Sequence changes in a nanobody against a PadR N-terminal domain-containing protein

The target is the transcription regulator PadR N-terminal domain-containing protein, and the binder is a nanobody; residues are numbered sequentially along each chain.

Target sequence: MNGKISSDLLRGHTDTIVLKILMDGDSYGYEIYKKIIEKSEGVYELKEATLYSSFRRLEKDGNIISYWGDETLGGRRKYYKITPLGEDVYNLNKHDWEFAKKIIDKLL

Starting nanobody sequence: DVQLQASGGGSVQAGGSLRLSCVASQNILDLKVMGWYRQVPGSQRERVALINSRSTIYAGSVEGRFTISRDNAKNSIYLQMNNLKPEDSAVYYCRAYDRDEYWGQGTQVTVSS

Backbone model:
């Protein structure tokens, strides 16, 4: 099956997807990666480099924060937490996407 | 260090209108998100409306009745509240973000039957 979604089609949406994942709870980089692959049933072509670039941008912009978790399963993990700004950004971006999708459907 | 000054609250009968204003101490083009929240005593602050450079969103309870807008020249956002209901009575706060969160002081809206 050629059900993969190209990176060109997904450009600009990684940040919003990461924010959605973090609205369900704090998480760490590899866990977020796996959740995205799982929720998309494997058709979302996500490079790890793209994902970690998204974390850096989101943190720089104040949408998420990071902290070190407890030393447990093989060392300390860097956790991410959505901020109140990040929640507002997610809601606005989701609205923008829903509008854009509606308009693009009319044009195709 | 952004200061927000909210105004325009007051008392009105149900069905009436009010317009809230929030003036920012800096250029609102530098603010990522602005919006209005409201709080009834004993409850958490509730999001009413958000605005950024592209779009707006509203709480379902106010959609179709309230309109958020920006005036960049006046460094202000507004909340036009039409067809007000008693359940809209609350203290209304404006909020803004650049990277840090800023809140204005509240302005009381009271809607009587």
């Amino acid at each position: 099956m050629n059900g993969k979604i190209s990176s060109d089609l997904l450009r600009g949406h990684t940040d919003t997807i990461v924010l959605k994942i973090l609205m369900d709870g704090d998480s760490y980089g590899y866990e977020i990666y796996k959740k995205i692959i799982e929720k998309s049933e494997g058709v979302y072509e996500l490079k790890e480099a793209t994902l970690y670039s998204s974390f850096r941008r989101l943190e720089k912009d104040g949408n998420i924060i990071s902290y070190w978790g407890d030393e447990t399963l093989g060392g300390r993990r860097k956790y991410y937490k959505i901020t109140p700004l990040g929640e507002d950004v997610y809601n606005l971006n989701k609205h923008d996407w829903e509008f854009a999708k509606k308009i693009i459907d009319k044009l195709l | 260090d952004v200061q927000l000054q909210a105004s325009g609250g007051g008392s009105v009968q149900a069905g009436g209108s009010l317009r809230l204003s929030c003036v920012a101490s800096q250029n609102i083009l530098d603010l990522k998100v602005m919006g209005w929240y409201r709080q009834v005593p004993g409850s958490q602050r509730e999001r009413v409306a958000l605005i950024n450079s592209r779009s707006t969103i509203y709480a379902g309870s106010v959609e179709g009745r309230f309109t958020i807008s920006r005036d960049n020249a006046k460094n202000s956002i507004y909340l036009q509240m039409n067809n007000l209901k008693p359940e809209d009575s609350a203290v209304y706060y404006c909020r803004a973000y650049d990277r840090d969160e800023y809140w204005g002081q509240g302005t009381q809206v009271t809607v009587s039957s």

All structures and binding effects described here, however plausible, are computed predictions and not measurements.

The first variant carries three changes to the starting nanobody: N52V and S55T in CDR2, and R99K in CDR3. In the starting design, Asn52 packs against the target's Leu92, Ser55 hydrogen-bonds to the target's Asp96, and the side chain of Arg99 hydrogen-bonds to the backbone of the target's Lys60. Against the target, the N52V, S55T, R99K form is predicted to perform worse than the running best, which is still the starting design. The model gives no dependable placement for the new side chains, so their contacts cannot be read. Threonine keeps serine's hydroxyl but is bulkier, so crowding at position 55 is one possible cause, although the three changes cannot be separated.

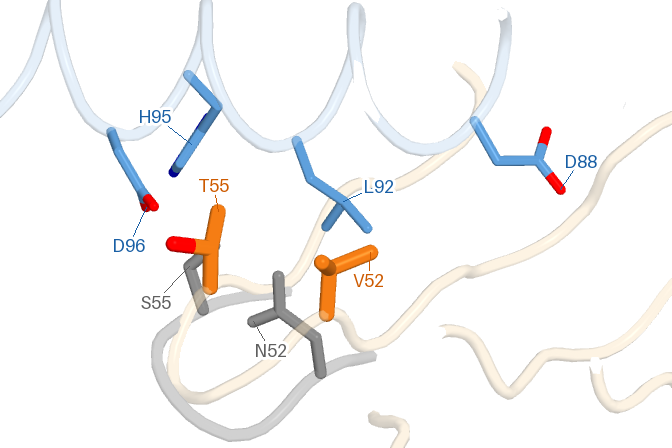
S55T and N52V in orange, with the old side chains in gray and the target's Asp88, Leu92, His95 and Asp96 in blue, the variant being laid onto the earlier design's pose. The close-ups each come from a single predicted structure, whose polar contacts are dashed; a bond that most other predictions lack is treated as absent in the text.

The next variant has a single change in CDR3, Y97T. Tyr97 packs on the target's Leu85 and hydrogen-bonds through its side chain to that residue's backbone. Y97T in the binder: predicted to make a better binder than the running best. Thr97 is modelled packing on the target's Pro84 and Leu85 and hydrogen-bonding to its Asp88. Around it, the binder's Lys32 now packs on Leu85, Val33 on Asp88 and the framework residue Arg47 on Asn91, while the hydrogen bonds from Tyr37 to Asp88 and from the backbone of Thr56 to His95 are lost. A small side chain that is partly polar and partly nonpolar probably suits this mixed patch of proline, leucine and aspartate better than a large ring. Thr97 is carried forward.

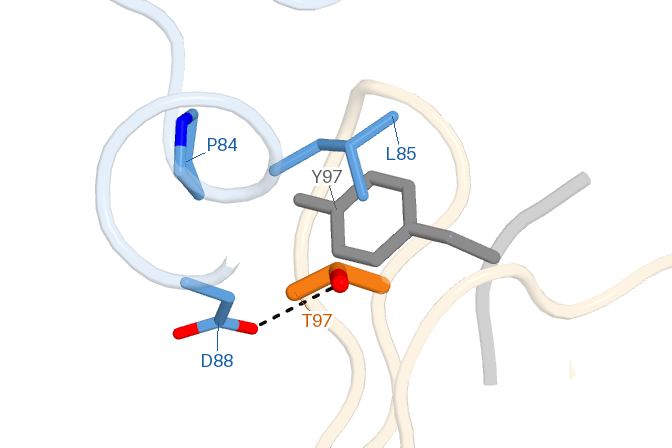
Y97T, drawn with the target's Pro84, Leu85 and Asp88.

R99V is then tried alone in CDR3. In the running best, Arg99 makes only light contact with the target's Gly62, Ile65, Thr83, Pro84 and Leu85. As long as R99V is included, the binder is expected to track the running best closely. Val99 rests just as lightly on Gly62, Thr83, Pro84 and Leu85. The positive charge therefore seems to contribute little here. The change is not kept, and Arg99 stays.

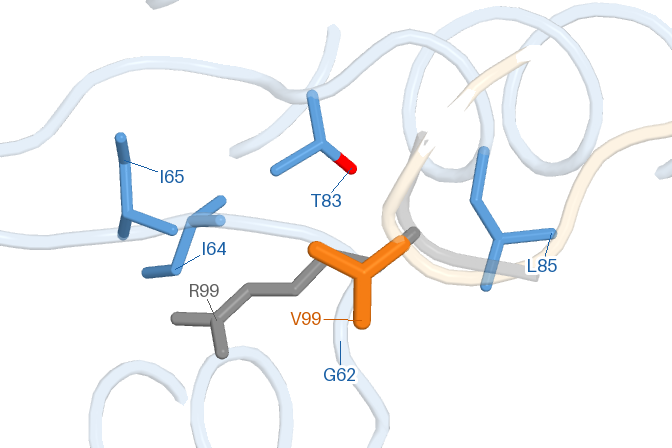
R99V, drawn with the target's Gly62, Ile64, Ile65, Thr83 and Leu85.

Another variant combines K32V and V33H in CDR1 with R99L in CDR3. Lys32 packs on the target's Leu85, Val33 packs on its Asp88 and Leu92, and Arg99 makes the light contacts already described. Against the target, the K32V, V33H, R99L form is predicted to perform far worse than the running best. The predicted complex is too uncertain for the new contacts to be described. Histidine is larger and more polar than valine, which may count against it beside Leu92, but this set does not show which change does the damage. None is kept.

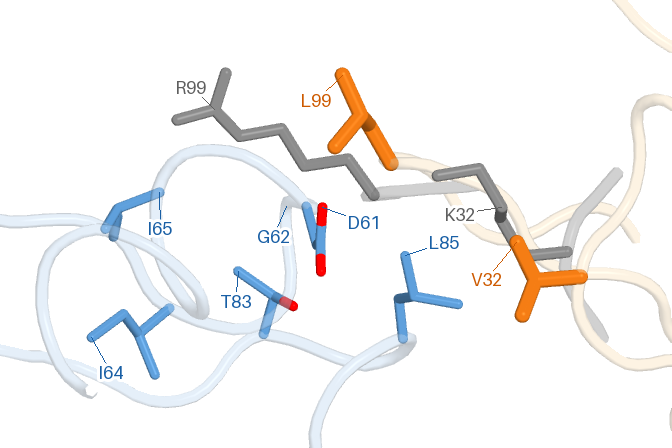
R99L and K32V, drawn with the target's Asp61, Gly62, Ile64, Ile65, Thr83 and Leu85.

Position 33 is next changed on its own, by V33L. The residue it replaces, Val33, packs on the target's Asp88 and Leu92. V33L in the binder: predicted to be a far poorer binder than the running best. Again, no reliable placement emerges. Leucine is as nonpolar as valine and only slightly larger, so the likely difficulty is size: there may be little spare room at this position. Val33 stays.

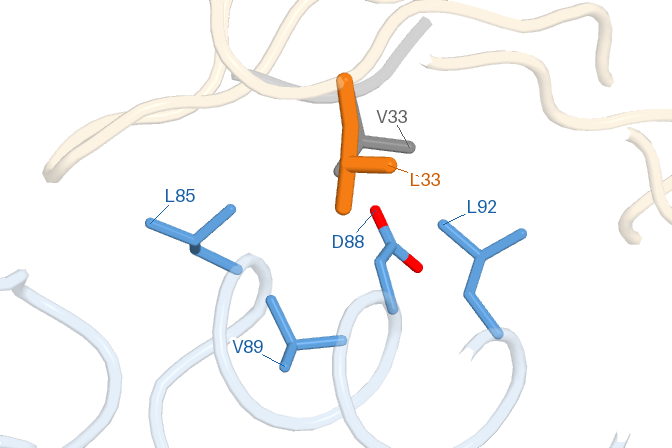
V33L, drawn with the target's Leu85, Asp88, Val89 and Leu92.

Three CDR3 changes follow together: R95N, D98T and R99N. Arg95 forms a salt bridge with the target's Asp88, Asp98 lies lightly against its Leu85, and Arg99 keeps its light contacts. As long as R95N, D98T and R99N are included, the binder is predicted to underperform the running best by a wide margin. The modelled interface cannot be trusted in detail. Asparagine has no charge with which to form a salt bridge to Asp88, which makes R95N a plausible cause, though not an isolated one. The running best is unchanged.

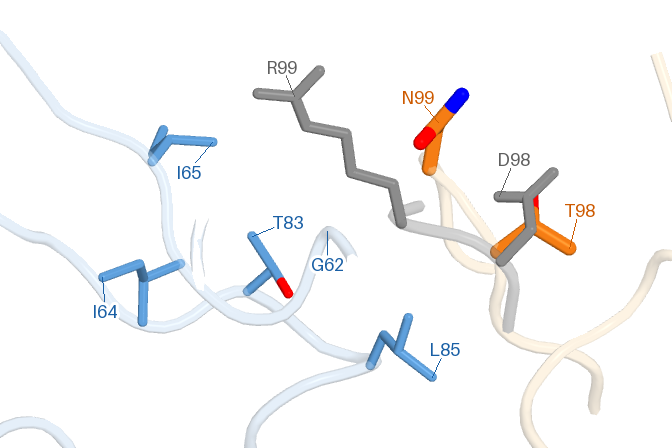
R99N and D98T, drawn with the target's Gly62, Ile64, Ile65, Thr83 and Leu85, the variant being laid onto the earlier design's pose.

The following variant pairs K32R in CDR1 with L50F in CDR2. Lys32 packs on the target's Leu85, and Leu50 packs on its Asp88. Against the target, the K32R, L50F form is predicted to perform far worse than the running best. No new contacts can be assigned with confidence. Arginine preserves the positive charge of lysine, whereas phenylalanine is bulkier than leucine, so crowding at position 50 is a reasonable suspicion that the pair cannot confirm. Both original residues remain.

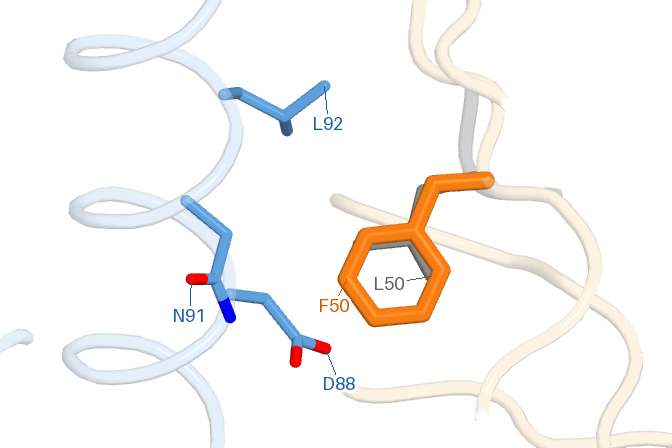
L50F, drawn with the target's Asp88, Asn91 and Leu92.

L31F in CDR1 is then combined with T97Y in CDR3, which restores the tyrosine of the starting design. Leu31 has no steady contact with the target, while Thr97 packs on Pro84 and Leu85 and hydrogen-bonds to Asp88. L31F with T97Y in the binder: predicted to be a poorer binder than the running best. Phe31 also finds no steady contact, and Tyr97 packs on Leu85 alone. Elsewhere in the binder, Lys32 exchanges its packing on Leu85 for a salt bridge with Asp61, Tyr37 regains its hydrogen bond to Asp88, and Arg54 packs on Asp96; Val33 no longer packs on Asp88, nor Arg47 on Asn91. The loss of threonine's contacts with Pro84 and Asp88 probably contributes, although L31F is present too. Thr97 stays.

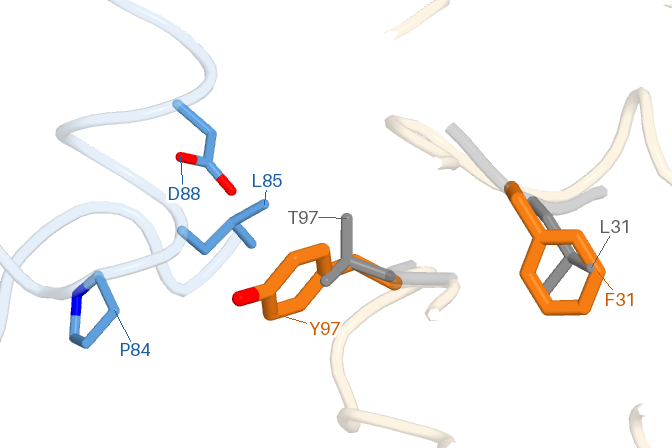
T97Y and L31F, drawn with the target's Pro84, Leu85 and Asp88, the old binder being laid onto the new pose.

Next come V33N in CDR1 and L50T in CDR2. Val33 packs on the target's Asp88 and Leu92, and Leu50 packs on Asp88. As long as V33N and L50T are included, the binder is predicted to fall far short of the running best. The complex is not predicted clearly enough to show what the new residues touch. Both changes replace a nonpolar side chain with a polar one, which probably weakens packing near Leu92. Neither is kept.

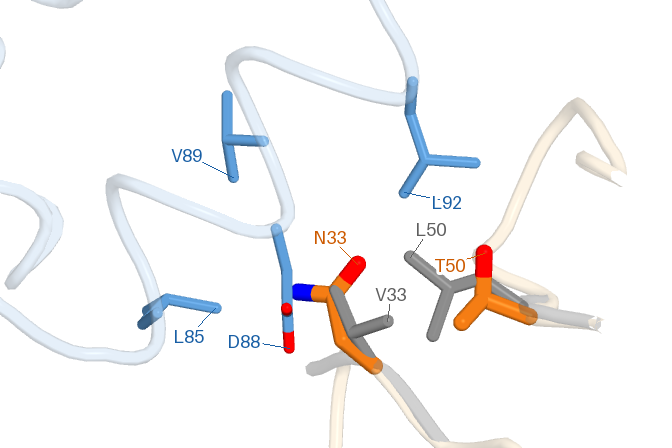
V33N and L50T, drawn with the target's Leu85, Asp88, Val89 and Leu92, the variant being laid onto the earlier design's pose.

T56F in CDR2 is tested singly. Thr56 only grazes the target's His95. Against the target, the T56F form is predicted to perform on a par with the running best. Phe56 grazes Leu92 as well as His95, while the salt bridge between the binder's Arg54 and the target's Asp96 disappears. The larger ring appears to find little extra surface to cover, and the lost salt bridge may offset what it gains. Thr56 is retained.

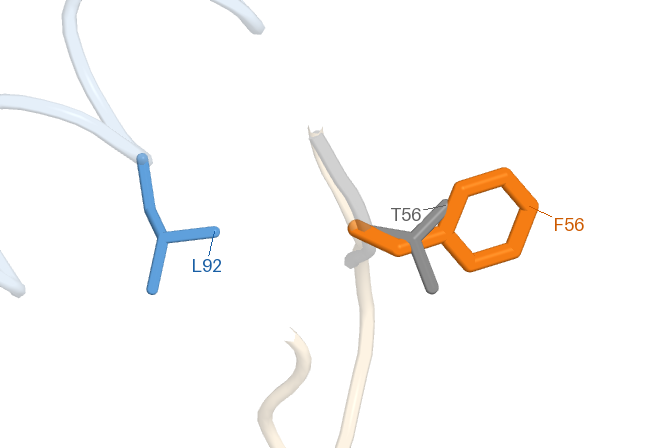
T56F, drawn with the target's Leu92.

A further variant joins V33L in CDR1, I57T in CDR2 and T97F in CDR3. Val33 packs on the target's Asp88 and Leu92; Ile57 packs on Asn91, Leu92 and His95; Thr97 packs on Pro84 and Leu85 and hydrogen-bonds to Asp88. V33L, I57T and T97F in the binder: predicted to be a far poorer binder than the running best. The new side chains have no trustworthy placement. V33L is predicted to be just as harmful alone, so it may account for the result by itself, and the effects of the other two changes remain unresolved. All three are dropped.

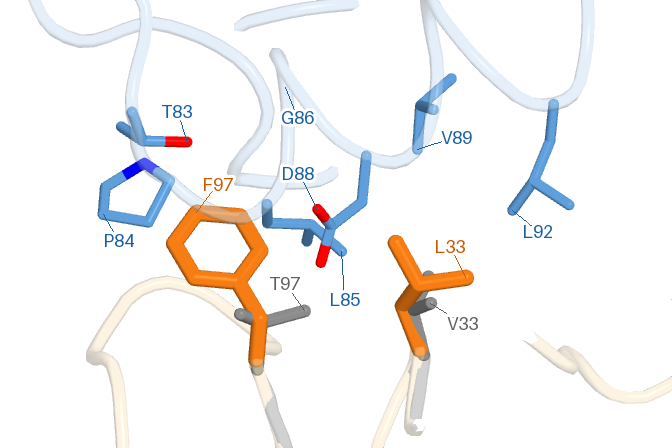
T97F and V33L, drawn with the target's Thr83, Pro84, Leu85, Gly86, Asp88, Val89 and Leu92, the variant being laid onto the earlier design's pose.

K32G in CDR1 and I57L in CDR2 are now made together. Lys32 packs on the target's Leu85, and Ile57 packs on its Asn91, Leu92 and His95. As long as K32G and I57L are included, the binder is predicted to outbind the running best. Gly32 merely skims Leu85, while Leu57 packs on the same three residues as isoleucine did. The binder's Arg99 now packs on Gly62, and the salt bridge from Arg54 to Asp96 is lost. Leucine preserves the nonpolar contact, but the listed contacts do not explain the gain, nor do they show which change brings it. Gly32 and Leu57 are both carried forward.

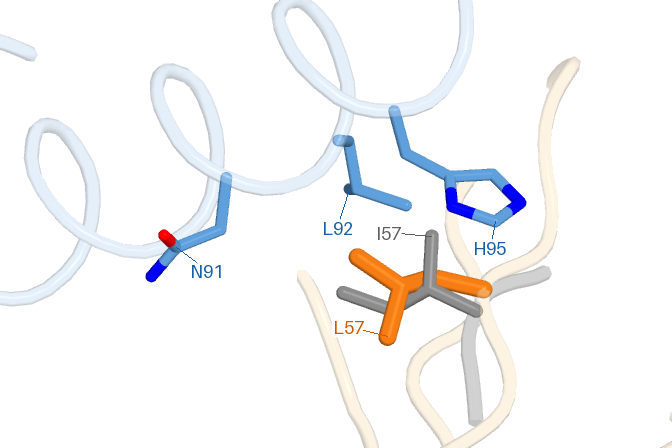
I57L, drawn with the target's Asn91, Leu92 and His95.

On this new background, N52S in CDR2 is combined with D98T and R99V in CDR3. Asn52 packs on the target's Leu92, Asp98 forms a backbone-to-backbone hydrogen bond with Leu85, and Arg99 packs on Gly62. Against the target, the N52S, D98T, R99V form is predicted to perform better than the running best. Ser52 touches Leu92 only lightly, Thr98 keeps the backbone hydrogen bond, and Val99 lies lightly against Gly62, Ile65, Thr83, Pro84 and Leu85. Because the bond at position 98 does not depend on the side chain, threonine can plausibly replace aspartate there. The contacts do not account for the improvement itself, and no single change can be credited. All three are carried forward.

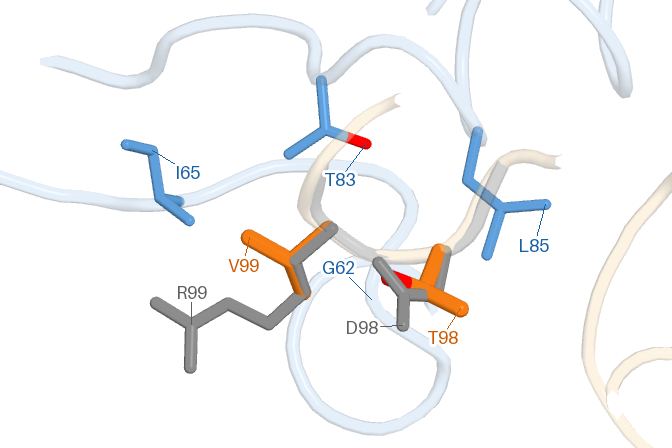
R99V and D98T, drawn with the target's Gly62, Ile65, Thr83 and Leu85.

T56F returns, this time with D100N in CDR3. Thr56 grazes the target's Leu92, His95 and Asp96, and Asp100 grazes its Pro84. T56F with D100N in the binder: predicted to be on par with the running best. Phe56 still brushes Leu92 and His95, and Asn100 still brushes Pro84. Both positions seem to lie at the margin of the interface, where a change of size or charge has little effect. Neither change is kept.

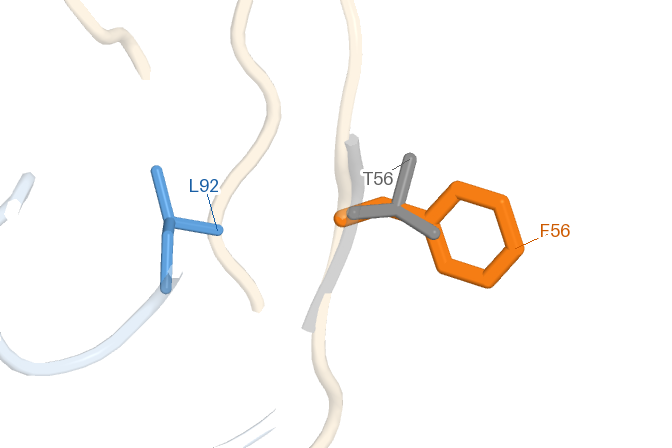
T56F, drawn with the target's Leu92.

The next pair is L57W in CDR2 and E101D in CDR3. Leu57 packs on the target's Asn91, Leu92 and His95, and Glu101 packs on its Pro84. As long as L57W and E101D are included, the binder is predicted to underperform the running best badly. The model does not settle on a believable arrangement. Tryptophan is much bulkier than leucine and may not fit at position 57, but the shorter aspartate at 101 could also contribute. Leu57 and Glu101 remain.

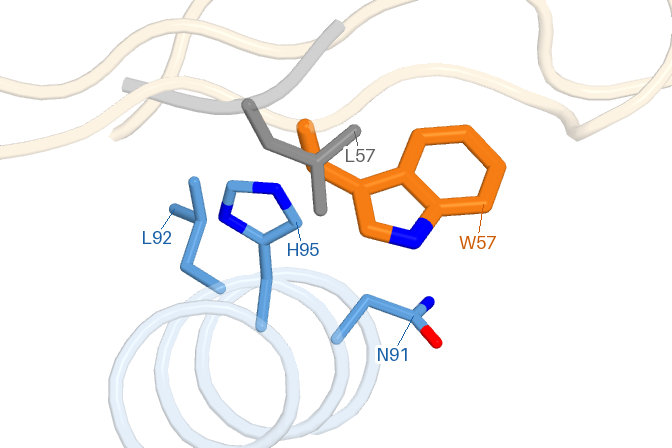
L57W, drawn with the target's Asn91, Leu92 and His95.

T56F is also made alone on this background. Thr56 grazes the target's Leu92, His95 and Asp96. Against the target, the T56F form is predicted to perform on a par with the running best. Phe56 grazes the same three residues, so the unchanged outcome agrees with the unchanged contacts. Thr56 stays.

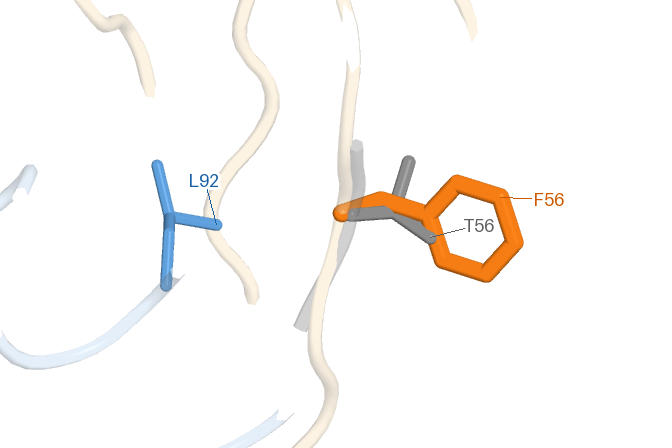
T56F, drawn with the target's Leu92.

The overall best is therefore the variant that added N52S, D98T and R99V to a binder already carrying Y97T, K32G and I57L. It is predicted to bind far better than the starting design.

Final nanobody sequence: DVQLQASGGGSVQAGGSLRLSCVASQNILDLGVMGWYRQVPGSQRERVALISSRSTLYAGSVEGRFTISRDNAKNSIYLQMNNLKPEDSAVYYCRATTVDEYWGQGTQVTVSS

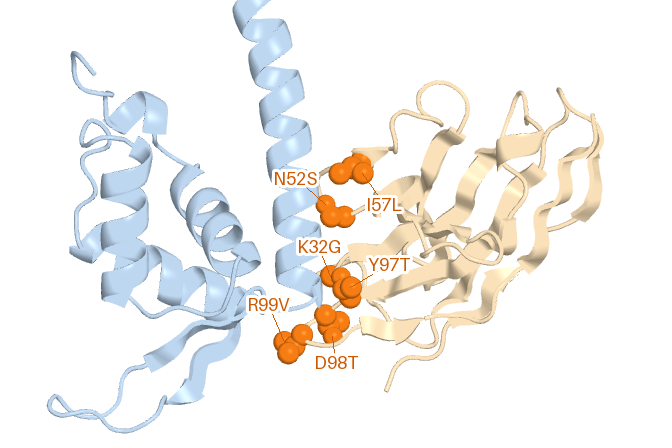
The whole final complex, with the target in pale blue, the binder in pale orange and the side chains that differ from the start as orange spheres.

The predictions favor a binder that sets compact nonpolar side chains against the target's Leu85 and Leu92 and answers its Asp88 with charge and hydrogen bonding. Position 33 wants valine: leucine fails alone, and histidine and asparagine fail in combinations. Position 57 favors a mid-sized nonpolar residue, isoleucine or leucine, against Asn91, Leu92 and His95; threonine and tryptophan appear only in failing sets. Leucine at 50 is best left in place, since phenylalanine and threonine also fail there, though never alone. Threonine at 97 serves Pro84, Leu85 and Asp88 together, and large aromatic rings are best avoided. Arginine at 95 pairs with Asp88, and its loss is a likely but unisolated cause of failure. Serine at 55, which hydrogen-bonds to Asp96, and glutamate at 101, which packs on Pro84, are also sensible to keep, on weaker evidence. Position 56 tolerates either threonine or phenylalanine, and position 99 accepts valine in place of arginine. Glycine at 32, serine at 52 and threonine at 98 belong to improved combinations, but their separate effects remain unknown.